The target is the tRNA threonylcarbamoyladenosine biosynthesis protein TsaE, from Desulfobacteraceae.

Target sequence: MKEIISQSPEQTQEPARRLGHYIREQHLSCAMALTGDLGCGKTCFVQGLAGGLEIEEGYYITSPTFTIMNEYPAGKMRLCHLDLYRLSDPDELEYIGIEDQMGQNSVTVVEWPDLLIETGFIFDLYIHFEFDADFNRKITFSPSGQAGTNLLSNLSL

Starting minibinder sequence: RRLTPAERAAVDEQERINNRFDDVFAELWPRKDKAGSEASNEAIREEMLRELEEMQRQLRAVLQ

All structures and binding effects described here are predicted by a model, and none is an experimental measurement.

## Design 1: Leu3 and Arg45

Mutating the binder's leucine 3 to arginine and arginine 45 to isoleucine makes predicted binding far weaker. In the starting design, Leu3 lies in a loop against the target's Phe66 and Thr67, while Arg45, in helix 2, forms a salt bridge with the target's Asp134. The variant cannot be placed reliably. Isoleucine cannot pair with a carboxylate, and arginine brings charge to a nonpolar contact, but their effects cannot be separated. The starting design remains the incumbent, the best so far.

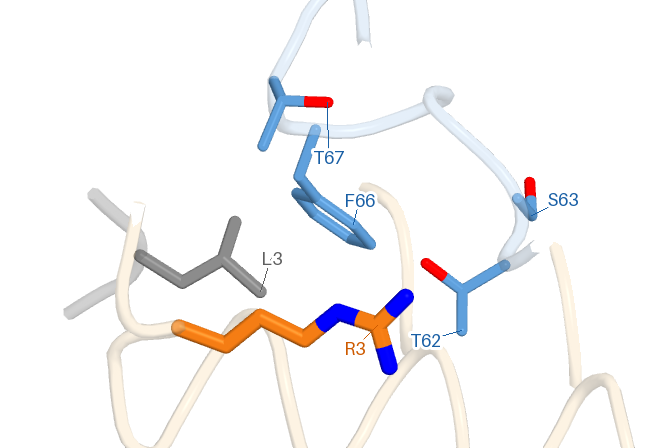
Leucine 3 to arginine, laid onto the incumbent's pose, with the old side chain gray, the new one orange and target residues Thr62, Ser63, Phe66 and Thr67 blue. These views use one predicted model apiece and draw its polar contacts as dashes; the text goes by what most predictions agree on, which may be fewer bonds.

## Design 2: Leu52 and Arg60

With leucine 52 to methionine and arginine 60 to tryptophan, both in helix 2, computed binding goes down. Met52 keeps leucine's contact with the target's Phe131 and adds Phe135. Trp60 trades a salt bridge to the target's Asp37 for a hydrogen bond, and lies against its Leu38, Tyr85 and Trp112.

Elsewhere, the binder's Phe21 and Phe25 gain contacts, but Phe25 and Met48 leave the target's Phe135, and Arg45 loses its salt bridge. The losses appear to outweigh the added packing, and neither mutation is kept.

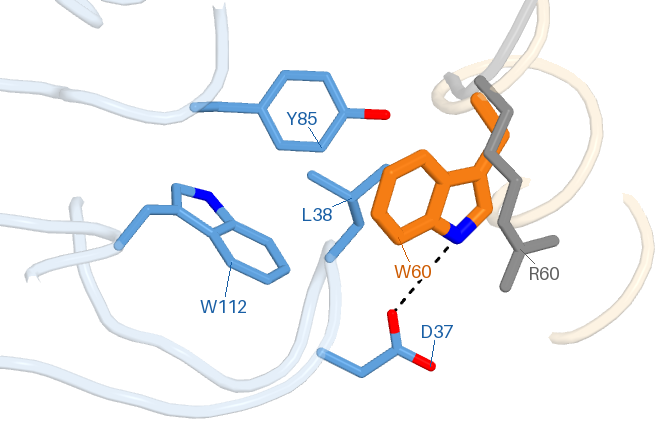
Arginine 60 to tryptophan, with target residues Asp37, Leu38, Tyr85 and Trp112.

## Design 3: Gln56

Glutamine 56 to alanine leaves the design far less likely to bind, by the model. From helix 2, Gln56 rests against the target's Leu38 and hydrogen-bonds to its backbone. A methyl group cannot make that bond, which may be why no dependable complex emerges. Glutamine stays.

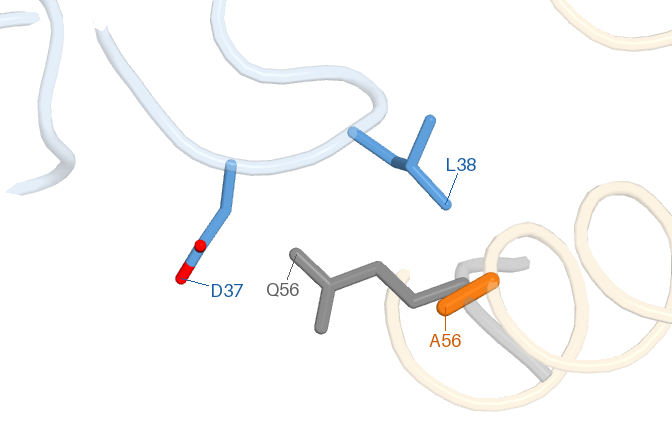
Glutamine 56 to alanine, with target residues Asp37 and Leu38.

## Design 4: Glu7

Changing glutamate 7 to phenylalanine, in helix 1, sends computed binding sharply down. Glu7 lies against the target's Phe66, where a second aromatic ring might seem a natural partner, yet the variant has no well-defined binding mode. The rigid ring may fit poorly among the other binder residues there, though the contacts do not settle the cause. The incumbent stands.

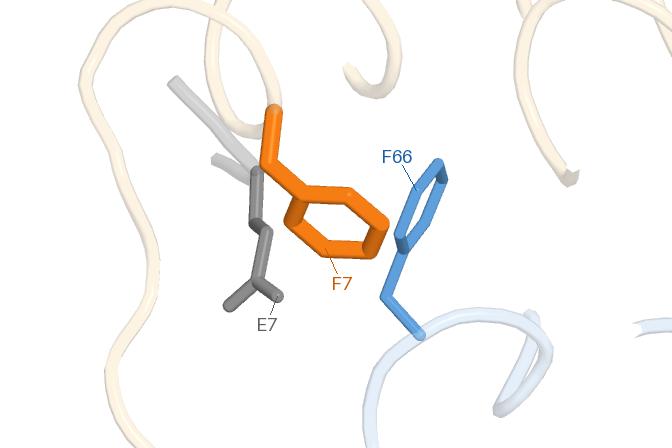
Glutamate 7 to phenylalanine, laid onto the incumbent's pose beside the target's Phe66.

## Design 5: Met55

Predicted binding is much weaker with methionine 55 to serine. Met55, in helix 2, covers Gly39 in a target loop. Glycine has no side chain, so its partner must reach all the way to the backbone, and serine is probably too short. The variant's placement is uncertain, and methionine is retained.

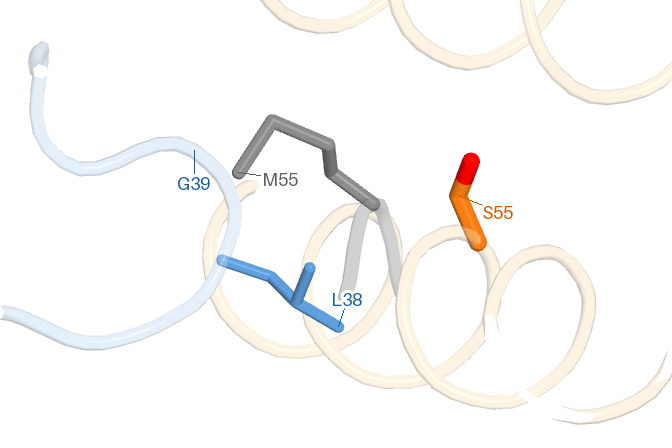
Methionine 55 to serine, overlaid on the incumbent near target residues Leu38 and Gly39.

## Design 6: Leu63

Leucine 63 to glutamine, at the end of helix 2, brings a large fall in computed binding. Leu63 nestles among the target's Thr65, Phe66 and Tyr85, and its backbone hydrogen-bonds to the target's Arg86. Glutamine could still offer that backbone bond, so the likelier problem is a polar amide in a largely aromatic site. The model finds no convincing complex, and the mutation is dropped.

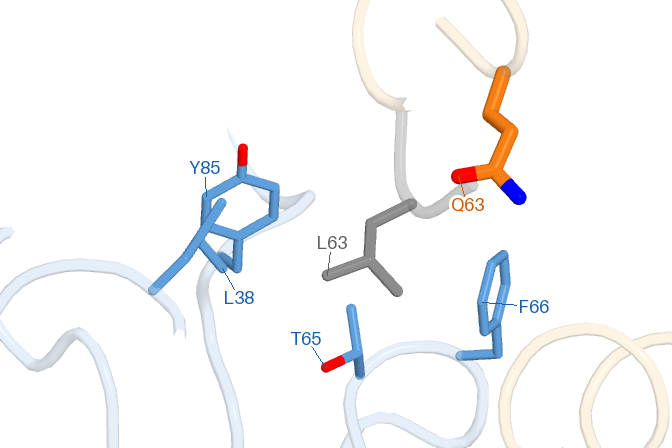
Leucine 63 to glutamine, overlaid on the incumbent among target residues Leu38, Thr65, Phe66 and Tyr85.

## Design 7: Trp29

With tryptophan 29 to serine, the model rates binding far less likely. Trp29 extends from helix 1 across the target's Gln7, Asp134, Phe135 and Asn136. Spanning these separate stretches of chain presumably takes more reach than serine has, and the variant cannot be positioned with confidence. The incumbent is unchanged.

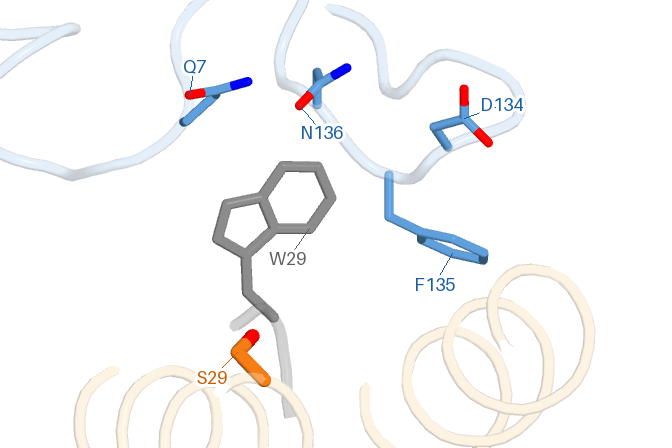
Tryptophan 29 to serine, overlaid on the incumbent with target residues Gln7, Asp134, Phe135 and Asn136.

## Design 8: Arg45 and Met48

This design combines arginine 45 to lysine with methionine 48 to leucine, and its predicted binding is far weaker. In the incumbent, these helix 2 residues meet the target's Asp134 and Phe135, respectively; the variant's contacts are unresolved. Lysine keeps the charge but lacks the guanidinium group, and leucine stays nonpolar but is branched. Shape may therefore matter at either position or both. Neither mutation goes forward.

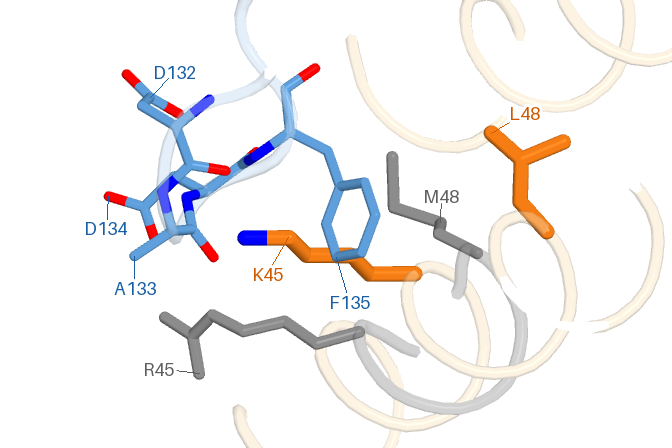
Arginine 45 to lysine and methionine 48 to leucine, overlaid on the incumbent along target residues Asp132 to Phe135.

## Design 9: Leu63

Computed binding drops steeply with leucine 63 to proline. Proline is unlikely to reproduce leucine's fit against the target's Thr65, Phe66 and Tyr85. It may also distort the helix end, whose backbone bonds to the target's Arg86, though there is no reliable structure to check this against. Leucine stays.

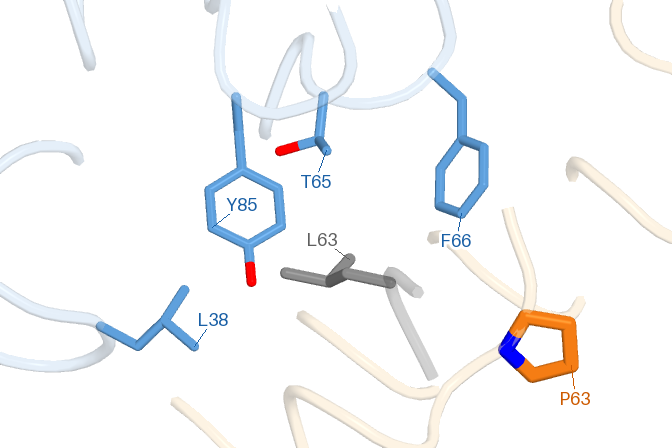
Leucine 63 to proline, overlaid on the incumbent among target residues Leu38, Thr65, Phe66 and Tyr85.

## Design 10: Phe25

With phenylalanine 25 to leucine, in helix 1, predicted binding is stronger. Phe25 touches the target's Phe131 and Phe135, whereas Leu25 touches only Phe135. Meanwhile, the binder's Trp29 gains a hydrogen bond to the backbone of the target's Asp134. The smaller side chain may let the helix settle more comfortably against this surface. This design becomes the incumbent.

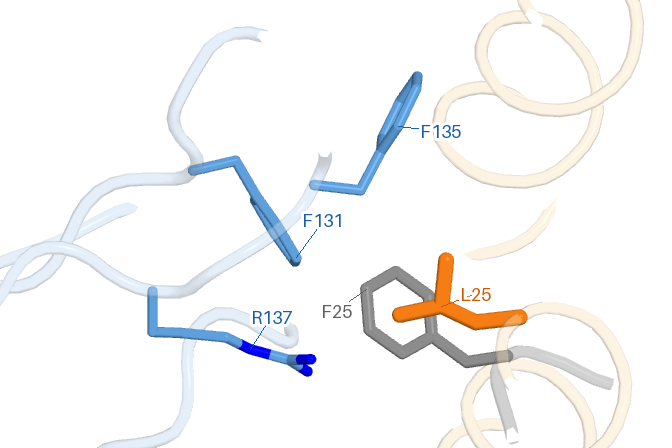
Phenylalanine 25 to leucine, with target residues Phe131, Phe135 and Arg137.

## Design 11: Arg45 and Leu63

Together, arginine 45 to alanine and leucine 63 to phenylalanine make binding much less likely, by the model. In the new incumbent, Arg45 hydrogen-bonds to the backbone of the target's Ala133, which an alanine side chain cannot do. Phenylalanine may also be too bulky for leucine's place beside the target's Phe66 and Tyr85. Either could account for the lack of a credible complex, and both are discarded.

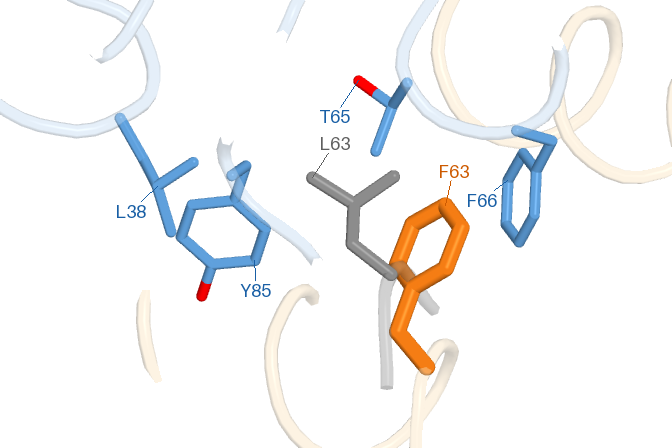
Leucine 63 to phenylalanine, overlaid on the incumbent among target residues Leu38, Thr65, Phe66 and Tyr85.

## Design 12: Asp22

Aspartate 22 to tyrosine, in helix 1, lowers computed binding. Asp22 forms a salt bridge with the target's Arg137. Tyr22 lies along that arginine, hydrogen-bonds to it and also reaches the target's Pro9. Complementary charge seems to be worth more here than extra contact surface, and aspartate is retained.

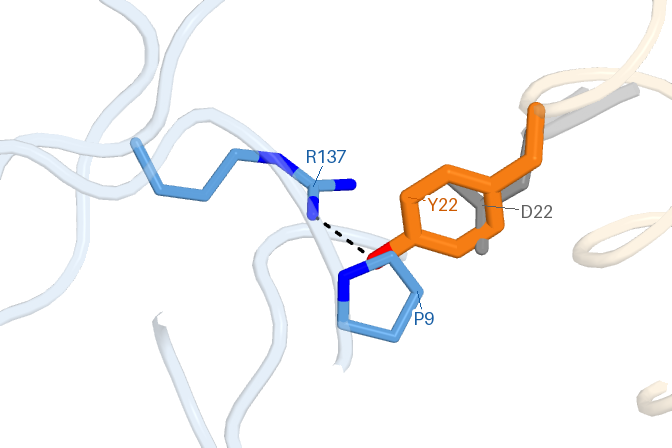
Aspartate 22 to tyrosine, with target residues Pro9 and Arg137.

## Design 13: Met48

After mutation of methionine 48 to aspartate, predicted binding is far weaker. Met48 lays a flexible, nonpolar chain against the target's Phe135. A short carboxylate would probably cover the ring poorly and be costly to remove from water. The variant has no trustworthy placement, and the incumbent holds.

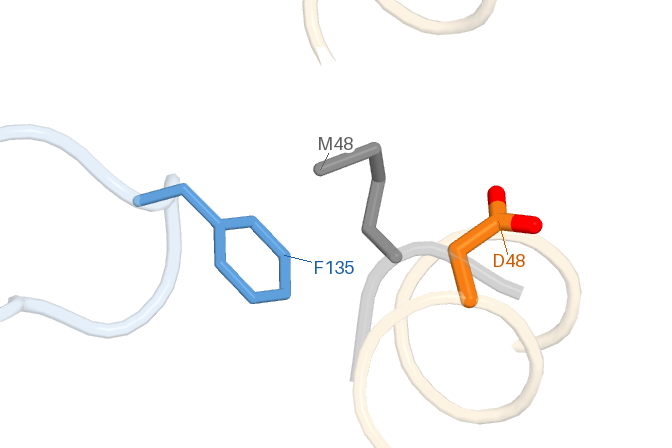
Methionine 48 to aspartate, overlaid on the incumbent beside the target's Phe135.

## Design 14: Leu49

Leucine 49 to lysine, in helix 2, makes computed binding go up. Like leucine, lysine touches the target's Phe135, presumably through its methylene groups. The binder's Lys32 gains a salt bridge with the target's Asp134, while Asp22 and Trp29 pick up contacts with the target's Pro9 and Gln7, respectively.

In exchange, the binder's Leu25 and Trp29 no longer lie against the target's Phe135 and Asp134, respectively, and Arg45 loses its bond to the target's Ala133. The benefit may come from this wider rearrangement. Lys49 joins Leu25 in the incumbent.

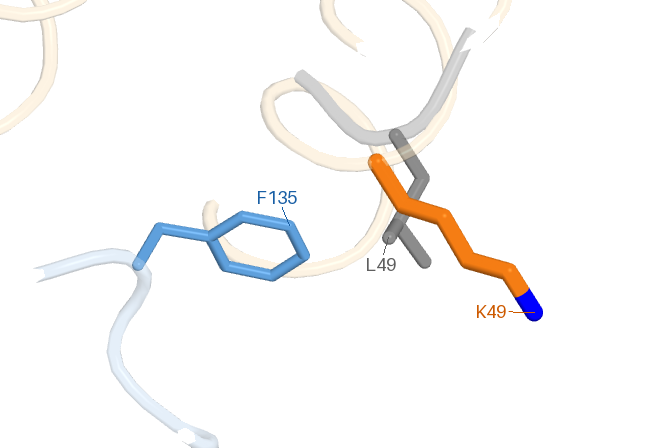
Leucine 49 to lysine, with the target's Phe135.

## Design 15: Lys49

Predicted binding is about the same with lysine 49 to alanine. Even this small side chain touches the target's Phe135. Neither lysine's charge nor its length seems necessary, so the preceding gain may owe more to removing leucine than to adding lysine. The incumbent keeps Lys49.

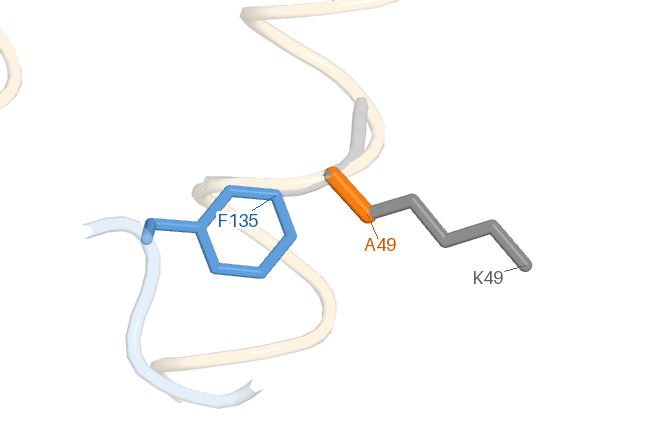
Lysine 49 to alanine, with the target's Phe135.

## Design 16: Trp29 and Leu52

With tryptophan 29 to arginine and leucine 52 to arginine, the design is more likely to bind, by the model. In the incumbent, Trp29 rests only on the target's Gln7. Arg29 keeps that contact and adds hydrogen bonds to the target's Asn136 and to the backbones of its Gln7 and Phe135. Arg52 lies against the target's Phe131 and Phe135, as the incumbent's Leu52 does.

A long side chain tipped with hydrogen-bond donors suits exposed backbone carbonyls, so Arg29 is a plausible contributor, but neither mutation is tested alone. Both are carried forward.

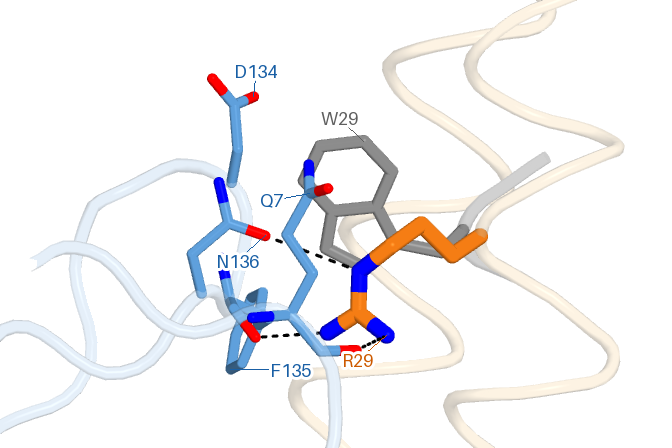
Tryptophan 29 to arginine, with target residues Gln7, Asp134, Phe135 and Asn136.

## Design 17: Val62

Valine 62 to methionine takes computed binding down by a wide margin. Val62, near the end of helix 2, only grazes the target's Phe66, and the variant yields no reliable complex. So slight a contact does not explain so large an effect. Valine stays.

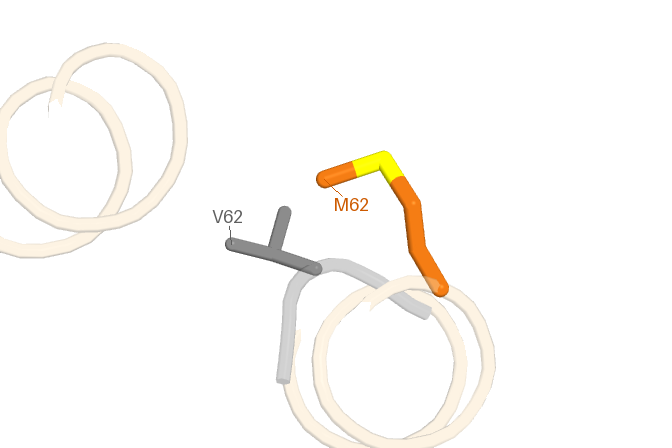
Valine 62 to methionine, overlaid on the incumbent, with no target residue close enough to draw.

## Design 18: Leu3

Leucine 3 to aspartate leaves predicted binding essentially unchanged. In the incumbent, this loop residue touches only the target's Thr67, and aspartate does likewise. The contact apparently does not require a nonpolar side chain. The mutation is not adopted.

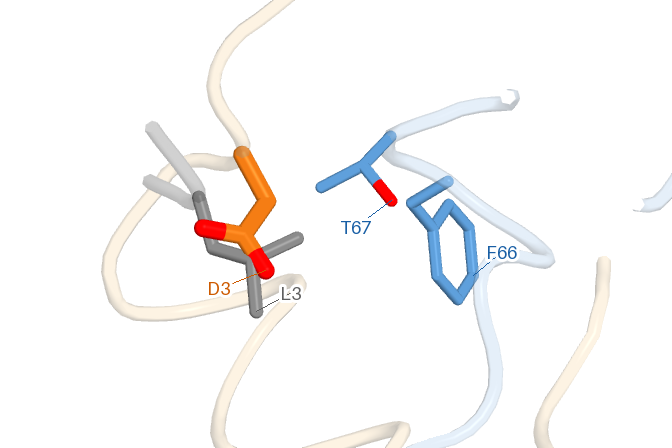
Leucine 3 to aspartate, with target residues Phe66 and Thr67.

## The best design and what the predictions favor

Design 16 ranks highest, with a confidently modelled interface and far stronger predicted binding than the start. It carries phenylalanine 25 to leucine, tryptophan 29 to arginine, leucine 49 to lysine and leucine 52 to arginine.

Final sequence: RRLTPAERAAVDEQERINNRFDDVLAELRPRKDKAGSEASNEAIREEMKREREEMQRQLRAVLQ

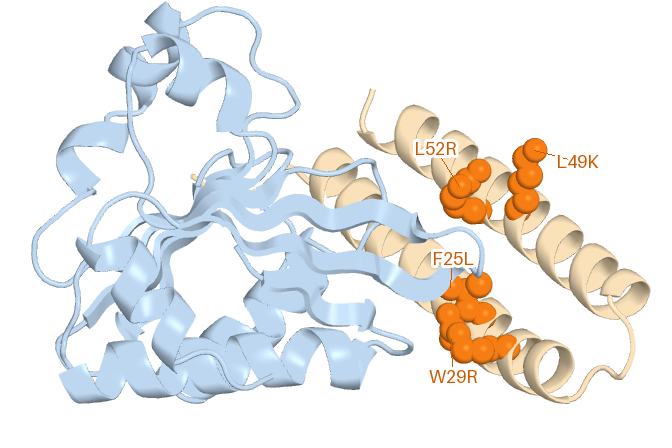
The whole final complex, with the target pale blue, the binder pale orange and the side chains that differ from the start as orange spheres.

Against the target's loops, the predictions favor a closely fitted helix 2: a long nonpolar Met55 over the target's Gly39, the Gln56 amide bonded to the backbone of its Leu38, and an aliphatic Leu63 among its Thr65, Phe66 and Tyr85. Near that same Phe66, they favor keeping the binder's Glu7 and Val62.

Around the target's Phe131 and Phe135, they favor nonpolar packing bordered by polar bonds. The binder's Phe21, Met48 and Arg52 cover the rings. Its acidic Asp22 pairs with the target's Arg137, and its basic Lys32 and Arg45 pair with the target's Asp134. Binder position 29 appears to need reach, with arginine offering hydrogen bonds as well. Leucine is preferred to phenylalanine at position 25, lysine and alanine serve about equally at 49, and position 3 tolerates aspartate.

The predictions disfavor small side chains at binder positions 29, 55 and 56, a carboxylate at 48, the aromatic replacements tried at 7 and 22, methionine at 62, and glutamine or proline at 63. Every design that replaces Arg45 also has far weaker predicted binding, though each carries a second mutation. Extra packing gained at the cost of a salt bridge does not raise computed binding in this series.